The surface this nanobody covers on its target, a hemerythrin-like domain-containing protein from Halieaceae, is mostly helical, with a few loop residues. It combines a hydrophobic patch with several acidic side chains.

Target sequence: MSIARGTATVNGTAVRPSSSQLIWQETQHQRLFELLDALAGEAELGEVLTELHRYAEEHFALEEAYMEALAFPERAPHCRAHEKFRAQLAEIDASNISDSAVREMTAMFLREWLTRHIYGIDKTLEAFILASDLK

Starting nanobody: QVQLVESGGGLVQPGGSLRLSCAASGFTSSLIFMNWYRQVPGQGLEWVTSILTESVTAYADSVKGRFTVSRDNPKSTVSLQMNSLKPEDTGVYYCMAQGLRRNFPDHWGQGTQVTVSS

In silico complex, binder last:
């Protein structure tokens, strides 16, 4: 159970569907999934969690800036989804997930959440941005 | 004042089934692993299964295919369906809550006895 359903490693050509036509969004989504793969593996936990917190915040902040600048109609529920993820990340401490089974299960949970978000409500935001002058 | 109360233990013949329940209350965190452990006579504590969500579970090799863990978040209960029981499954089964947040200590129930015997 190393990879979430419908996804594969970056080395698996075209096995994880493109998440966005926006280069910045696609790049950030790819990095987030790479960090979750590292969380499930043997990478140094403190470093991976620190990077995950930082990169998730950068990603969400950029999307939120677009939503505000464009007056995105579904900004409120989208921001609420981001806040839920932020809160869940804040509940994860390296000292409590050092066991490999716990790491893997935690990564699976976060990956399922991100997959639903990225291929779900992020698609609506993507389309809205692509239709605007702010691309 | 986290409380965990196990129930559903009992005496059953080999090949039989039992369903254990763990009623949980008093949590201040939404991201909690619920675990089942068992104390087998003459041996230490043995991990049986863990559940974080209904889709994120793990099982010890000795129980895979026979035991199923599930979670009912509205009712704050975790259940362990035990099928095809064997004498070696005999023991005291404990529910344990493990938070992922700093300064959330492990919380243990009192245990429920499962006896598989002719």
């Amino acid at each position: 159970m190393s990879i979430a359903r419908g996804t594969a490693t970056v080395n698996g050509t075209a096995v994880r569907p493109s998440s966005s036509q926006l280069i910045w969004q696609e790049t950030q989504h790819q990095r987030l999934f790479e960090l979750l793969d590292a969380l499930a593996g043997e990478a140094e936990l403190g470093e991976v969690l620190t990077e995950l917190h930082r990169y998730a915040e950068e990603h969400f902040a950029l999307e939120e800036a677009y939503m505000e600048a464009l007056a995105f109609p579904e900004r409120a529920p989208h921001c609420r989804a981001h806040e839920k993820f932020r809160a869940q990340l804040a509940e994860i401490d390296a000292s409590n997930i050092s066991d490999s089974a716990v790491r893997e299960m935690t990564a699976m949970f976060l990956r399922e959440w991100l997959t639903r978000h990225i291929y779900g409500i992020d698609k609506t935001l993507e389309a809205f941005i692509l239709a605007s002058d702010l691309k | 004042q986290v409380q965990l109360v196990e129930s559903g233990g009992g005496l059953v013949q080999p090949g039989g089934s039992l369903r254990l329940s763990c009623a949980a209350s008093g949590f201040t965190s939404s991201l909690i692993f619920m675990n089942w452990y068992r104390q087998v006579p003459g041996q230490g504590l043995e991990w049986v299964t863990s559940i974080l969500t209904e889709s994120v579970t793990a099982y010890a090799d000795s129980v895979k295919g026979r035991f199923t863990v599930s979670r009912d978040n509205p009712k704050s209960t975790v259940s362990l369906q035990m099928n095809s029981l064997k004498p070696e499954d005999t023991g005291v089964y404990y529910c344990m809550a493990q938070g992922l947040r700093r300064n959330f200590p492990d919380h243990w129930g009192q245990g429920t006895q499962v006896t598989v015997s002719s």

Numbering is sequential along each chain and follows no antibody scheme. At the start, the binder's CDR1 and CDR2 cover target V102, M105, M108 and F109, while CDR3 lies along the target from E91 to I97. All structures and effects described here are predicted, and none rests on a measurement. Each variant mutates the reference, meaning the best binder so far, and is compared with it.

## Variant 1: S55T and A58K

For the S55T/A58K variant, predicted affinity rises relative to the starting design. Binder T55 keeps the serine's hydrogen bond to target E112. Binder K58 still touches target M105, and also reaches A101 and forms a salt bridge with E104. That charge pair is a plausible source of the gain, though neither mutation is tested alone. Both carry forward.

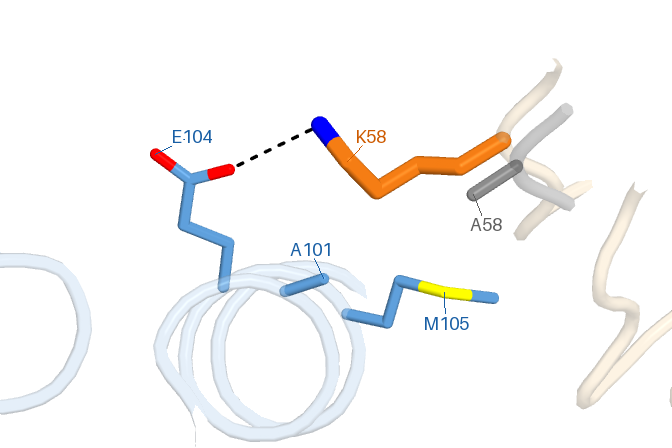
A58K beside target A101, E104 and M105, with the old side chain gray, the new one orange and target residues blue. Here and below, any dashes link polar atoms that lie close in one sampled model; the text goes by what most predictions agree on, which may be fewer bonds.

## Variant 2: L31M and R101V

The L31M/R101V variant looks like a far worse binder than the reference in the model, which finds no reliable placement for it. In the reference, binder L31 rests against target I92 and F109, and binder R101 makes backbone hydrogen bonds with target E91 and N96. Either mutation could disturb these contacts, and neither is kept.

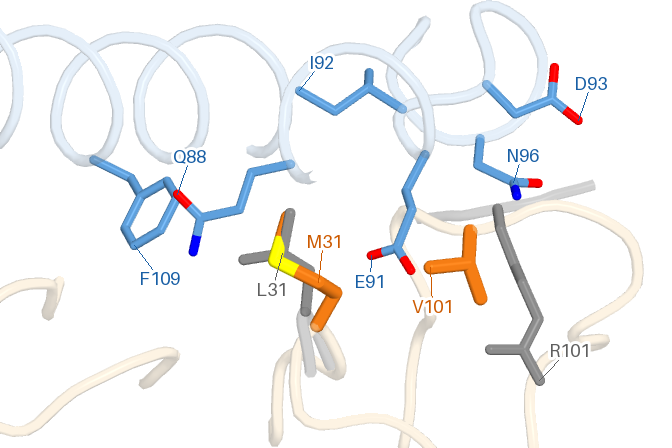
L31M and R101V with target Q88, E91, I92, D93, N96 and F109.

## Variant 3: F33L

By the model's reckoning, the F33L variant is a stronger binder than the reference, and it takes over that role. Leucine meets the same target residues as phenylalanine, V102 and M105, while binder L52 gains contact with M105. A backbone hydrogen bond to target N96 also shifts from binder L100 to G99. The smaller side chain may let the surrounding loops settle more comfortably.

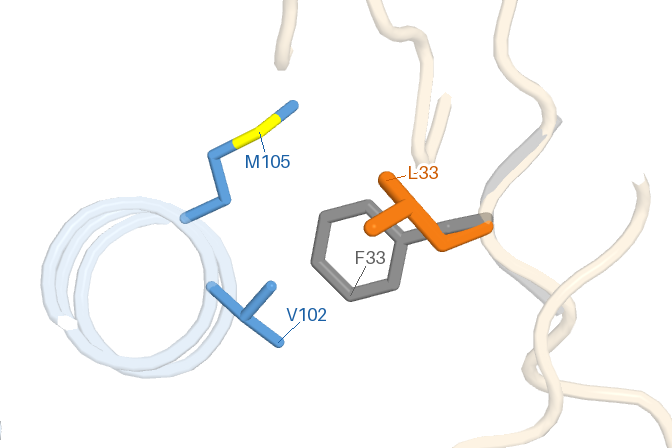
F33L beside target V102 and M105, with the old binder laid onto the new pose.

## Variant 4: S30V and L100R

With S30V and L100R, the binder is predicted to bind far less avidly, so the reference stands. No dependable pose emerges. In the reference, binder S30 makes a backbone hydrogen bond to target E91, and binder L100 nestles against target I92 and I97. Placing a charged arginine against those isoleucines is probably costly, although S30V may contribute.

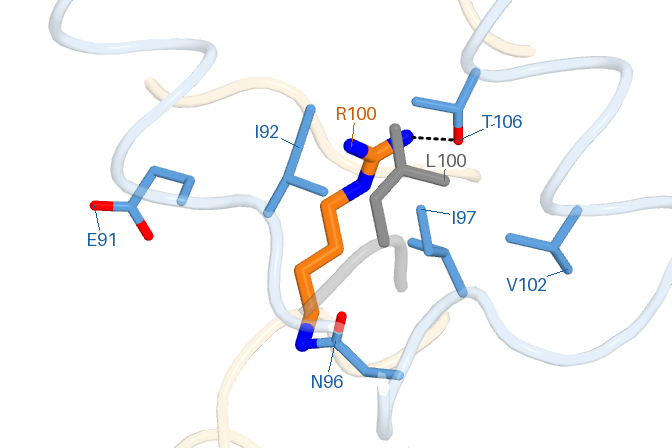
L100R among target E91, I92, N96, I97, V102 and T106.

## Variant 5: T57V and K58R

For T57V with K58R, computed binding is roughly steady, and the reference is retained. Binder position 57 only grazes target M105 with either side chain. Binder R58 touches target A101 and M105 but lacks the lysine's salt bridge to E104. The level result suggests that the bridge is dispensable, or that something else offsets its loss.

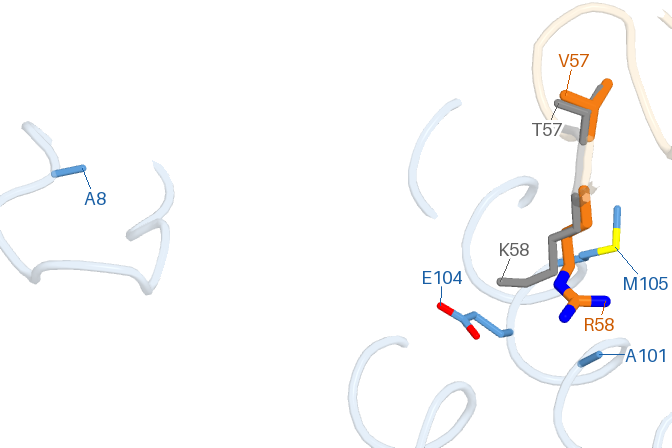
K58R and T57V with target A8, A101, E104 and M105.

## Variant 6: L31S and T55K

For the L31S/T55K variant, predicted affinity falls sharply, and both mutations are dropped. The complex cannot be modelled with confidence. Serine lacks the bulk that binder L31 sets against target Q88, I92 and F109, while lysine replaces a threonine that hydrogen bonds to target E112. Either loss could matter, and any attraction between lysine and that glutamate appears insufficient to compensate.

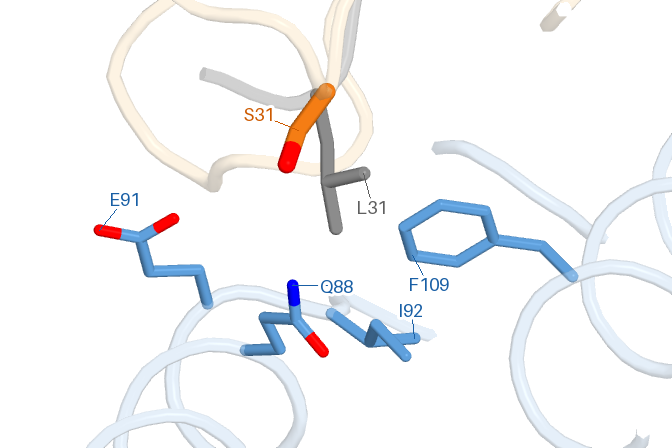
L31S beside target Q88, E91, I92 and F109.

## Variant 7: L33I and R101F

The L33I/R101F variant looks like a better binder in the prediction, and it becomes the reference. Binder I33 still contacts target V102 and M105. Binder F101 stays against target E91 and keeps the backbone hydrogen bond to N96, but loses the one to E91. Nearby, binder L31 trades contact with target I92 for E91. These shifts neither clearly explain the gain nor assign it to one mutation.

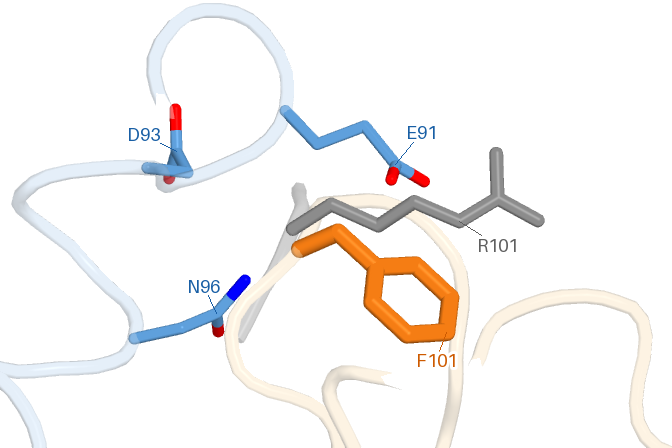
R101F beside target E91, D93 and N96.

## Variant 8: L52S

By the model's reckoning, the L52S variant is a much weaker binder, and it is set aside. Binder L52 covers target M105 and F109. With serine, the nanobody adopts a different pose, in which S52 touches target I23 and hydrogen bonds to T27. This single mutation suggests that the leucine's nonpolar bulk anchors the binder on the hydrophobic patch.

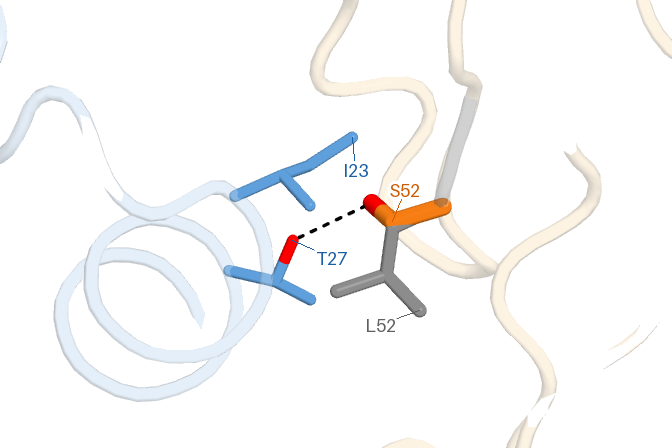
L52S with target I23 and T27, the old binder laid onto the new pose.

## Variant 9: V56I and F101M

With V56I and F101M, the binder is expected to bind much as before, leaving the reference unchanged. Binder I56 adds target E112 to the valine's contacts with M105, M108 and F109, and binder M101 reproduces the phenylalanine's contacts. Elsewhere, binder L100 reaches target T106, but binder S29 loses its hydrogen bond to target E91. Both mutated positions seem to accept another hydrophobic residue.

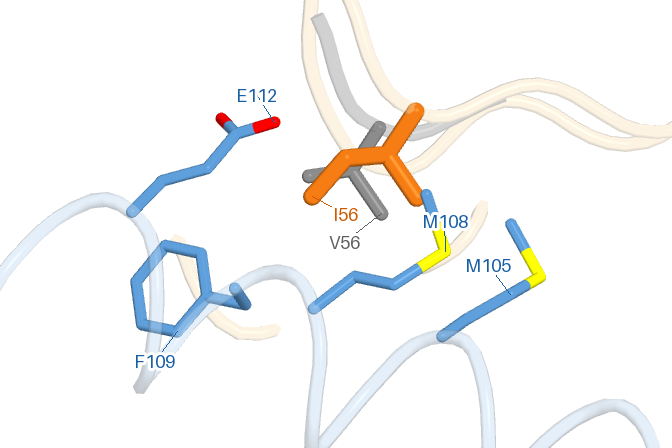
V56I against target M105, M108, F109 and E112.

## Variant 10: S29T and I33P

For S29T with I33P, predicted binding is far lower, and the pair is discarded. The model offers no trustworthy pose. In the reference, binder S29 hydrogen bonds to target E91, and binder I33 sits on target V102 and M105. Proline restricts the backbone and removes its amide hydrogen, so it is the likelier culprit, though its effect is not isolated.

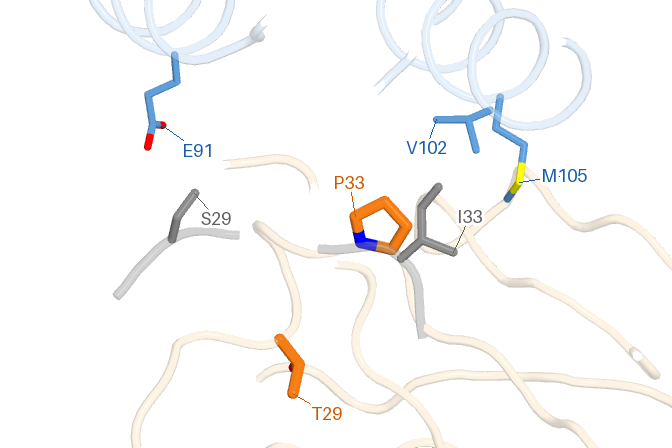
I33P and S29T with target E91, V102 and M105, the variant laid onto the reference pose.

## Variant 11: I33F and T57A

For the I33F/T57A variant, modelled affinity falls steeply, and the reference holds. No convincing complex is found. Binder T57 only brushes target M105 and M108, while phenylalanine at binder position 33 may crowd target V102 and M105. Yet the starting design docks with F33, so the size of the drop may involve T57A or the mutations adopted since.

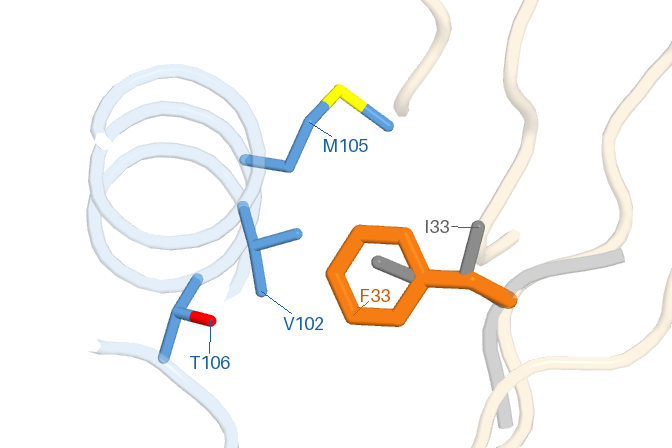
I33F beside target V102, M105 and T106.

## Variant 12: F101R and R102G

The F101R/R102G variant looks like a worse binder in the model and is not kept. Binder R101 regains its backbone hydrogen bond with target E91 but lacks the phenylalanine's packing there. Binder G102 gives up most of the arginine's contact with target D93. New hydrogen bonds also form from binder S30 and G99, so packing may count for more here than added polar contacts.

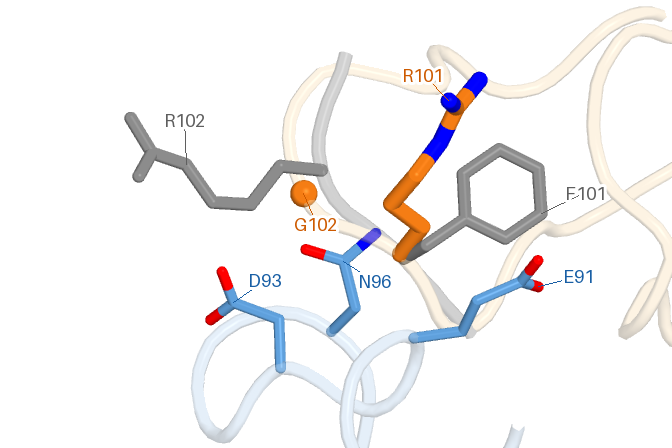
F101R and R102G beside target E91, D93 and N96.

## Variant 13: L100I

By the model's reckoning, the L100I variant is a far weaker binder, so leucine stays. Isoleucine preserves both the backbone hydrogen bond with target D93 and the contact with I97, and only the contact between binder L31 and target E91 disappears. That hardly explains so large a drop. Branching next to the backbone may suit this site poorly.

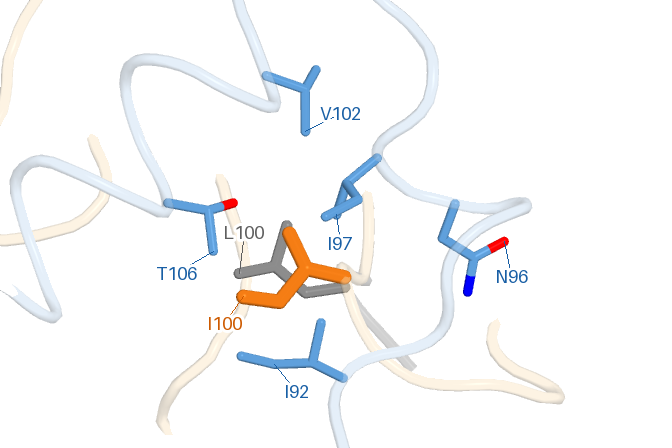
L100I among target I92, N96, I97, V102 and T106.

## Variant 14: R102S

With R102S, the binder is predicted to bind about as well as before, and the reference keeps its arginine. Serine lies against target D93 just as arginine does. A long, positive side chain therefore seems unnecessary here, despite the neighbouring acid.

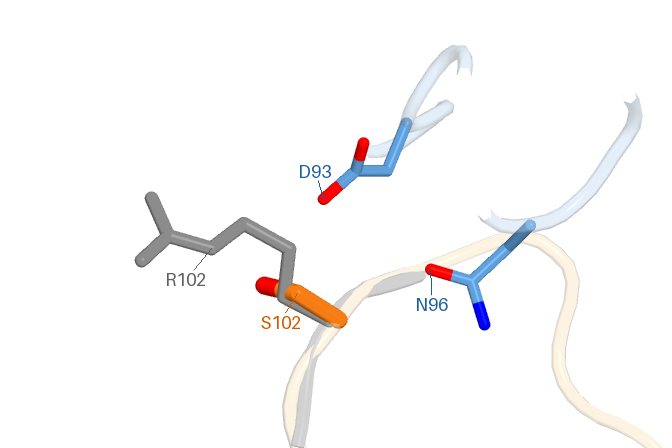
R102S beside target D93 and N96.

## Variant 15: G99T

For G99T, computed binding is much lower, and glycine is retained. Either residue makes only glancing contact with target N96. The losses appear in CDR1, where binder S29 and L31 let go of target E91 and binder I33 leaves target M105. Glycine may permit a backbone shape, or a close fit between loops, that threonine prevents.

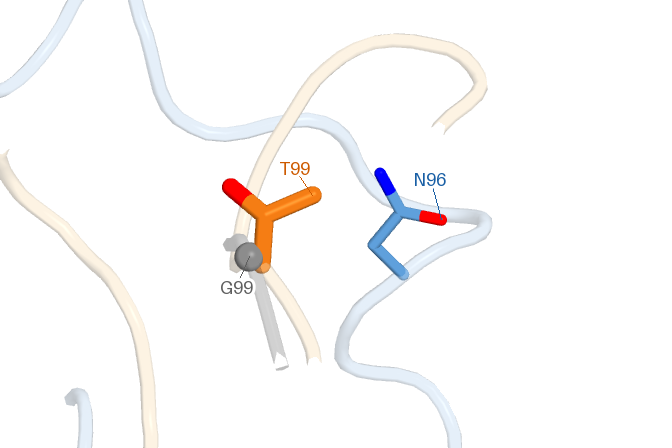
G99T next to target N96.

## Variant 16: L31S and F101Y

For the L31S/F101Y variant, predicted affinity falls far below that of the reference, which remains in place. Binder S31 hydrogen bonds to target E91 but gives up the leucine's packing against Q88, E91 and F109. Binder Y101 keeps the phenylalanine's contacts, so suspicion leans toward L31S. A new salt bridge between binder R102 and target D93 does not rescue the variant.

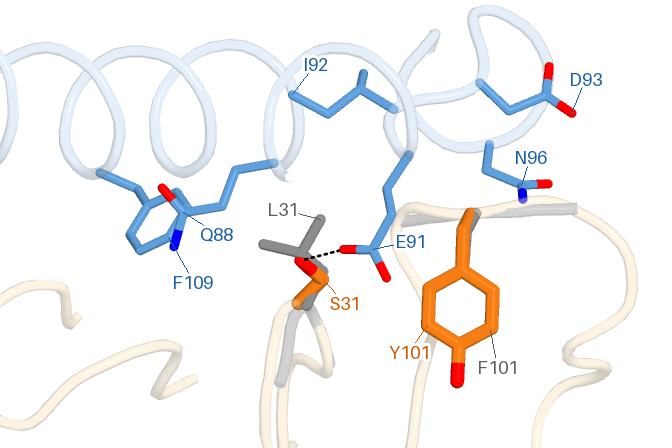
F101Y and L31S with target Q88, E91, I92, D93, N96 and F109.

## Variant 17: L31G and T53G

The L31G/T53G variant looks like a far worse binder in the prediction, and neither mutation carries forward. Binder G31 has no persistent contact with the target, and G53 scarcely reaches target F109, which both original side chains cover. Binder S29 and I33 also lose contacts. Uncovering the aromatic ring and loosening two loops could each contribute.

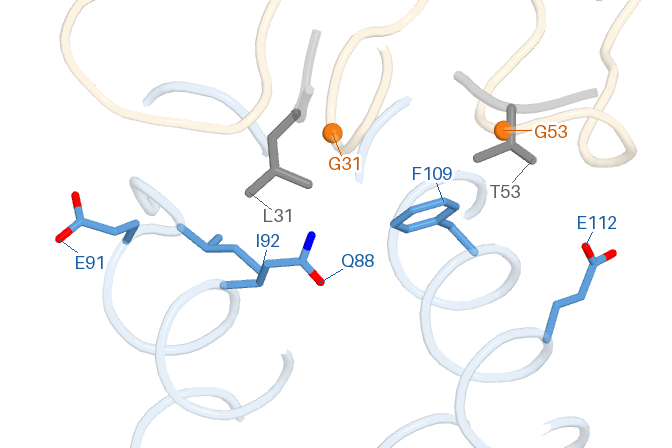
L31G and T53G with target Q88, E91, I92, F109 and E112.

## Variant 18: L31I and G99S

By the model's reckoning, the L31I/G99S variant is a much weaker binder, and it is rejected. Binder I31 keeps contact with target Q88 and F109 but not E91, which also loses its hydrogen bond from binder S29. Binder S99, like glycine, only skims target N96. The resemblance to G99T suggests a cost for any side chain at position 99, though L31I may share the blame.

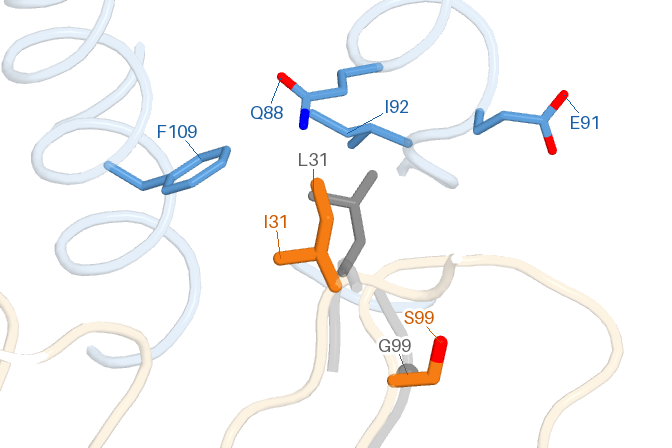
L31I and G99S with target Q88, E91, I92 and F109.

## What this target wants from a binder

The best design is variant 7, which carries F33I, S55T, A58K and R101F relative to the start. Its predicted binding is far better than the starting design's, and its interface is modelled with moderate confidence.

Final nanobody: QVQLVESGGGLVQPGGSLRLSCAASGFTSSLIIMNWYRQVPGQGLEWVTSILTETVTKYADSVKGRFTVSRDNPKSTVSLQMNSLKPEDTGVYYCMAQGLFRNFPDHWGQGTQVTVSS

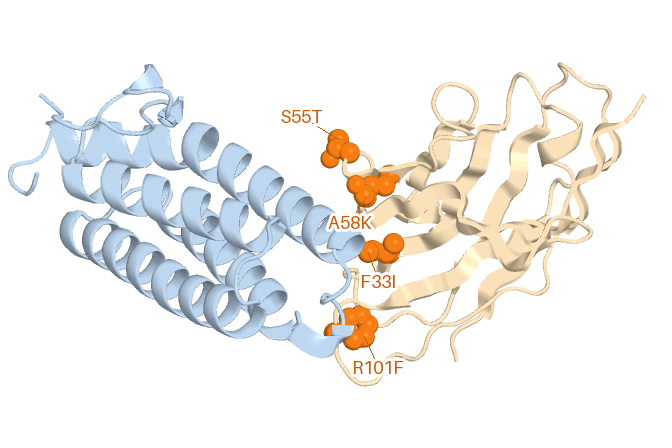
The final complex, with the target pale blue, the binder pale orange and side chains that differ from the start as orange spheres.

The predictions favor nonpolar cover for target V102, M105 and F109. On the binder, that means leucine at 31 and 52, isoleucine or leucine at 33, and valine or isoleucine at 56. At the acidic rim, binder S29, T55 and K58 pair with target E91, E112 and E104 respectively, although the salt bridge may be optional. In CDR3, the favored arrangement is glycine at 99, leucine at 100 against target I97, and phenylalanine or methionine at 101, with either arginine or serine at 102.

The clearest binder mutations to avoid, each tested alone, are L52S, G99T and L100I. Paired mutations also argue, less directly, against replacing L31, placing proline or restoring phenylalanine at 33, or putting a charge at 100. In these predictions, an extra hydrogen bond or salt bridge is a poor trade for well-fitted hydrophobic packing.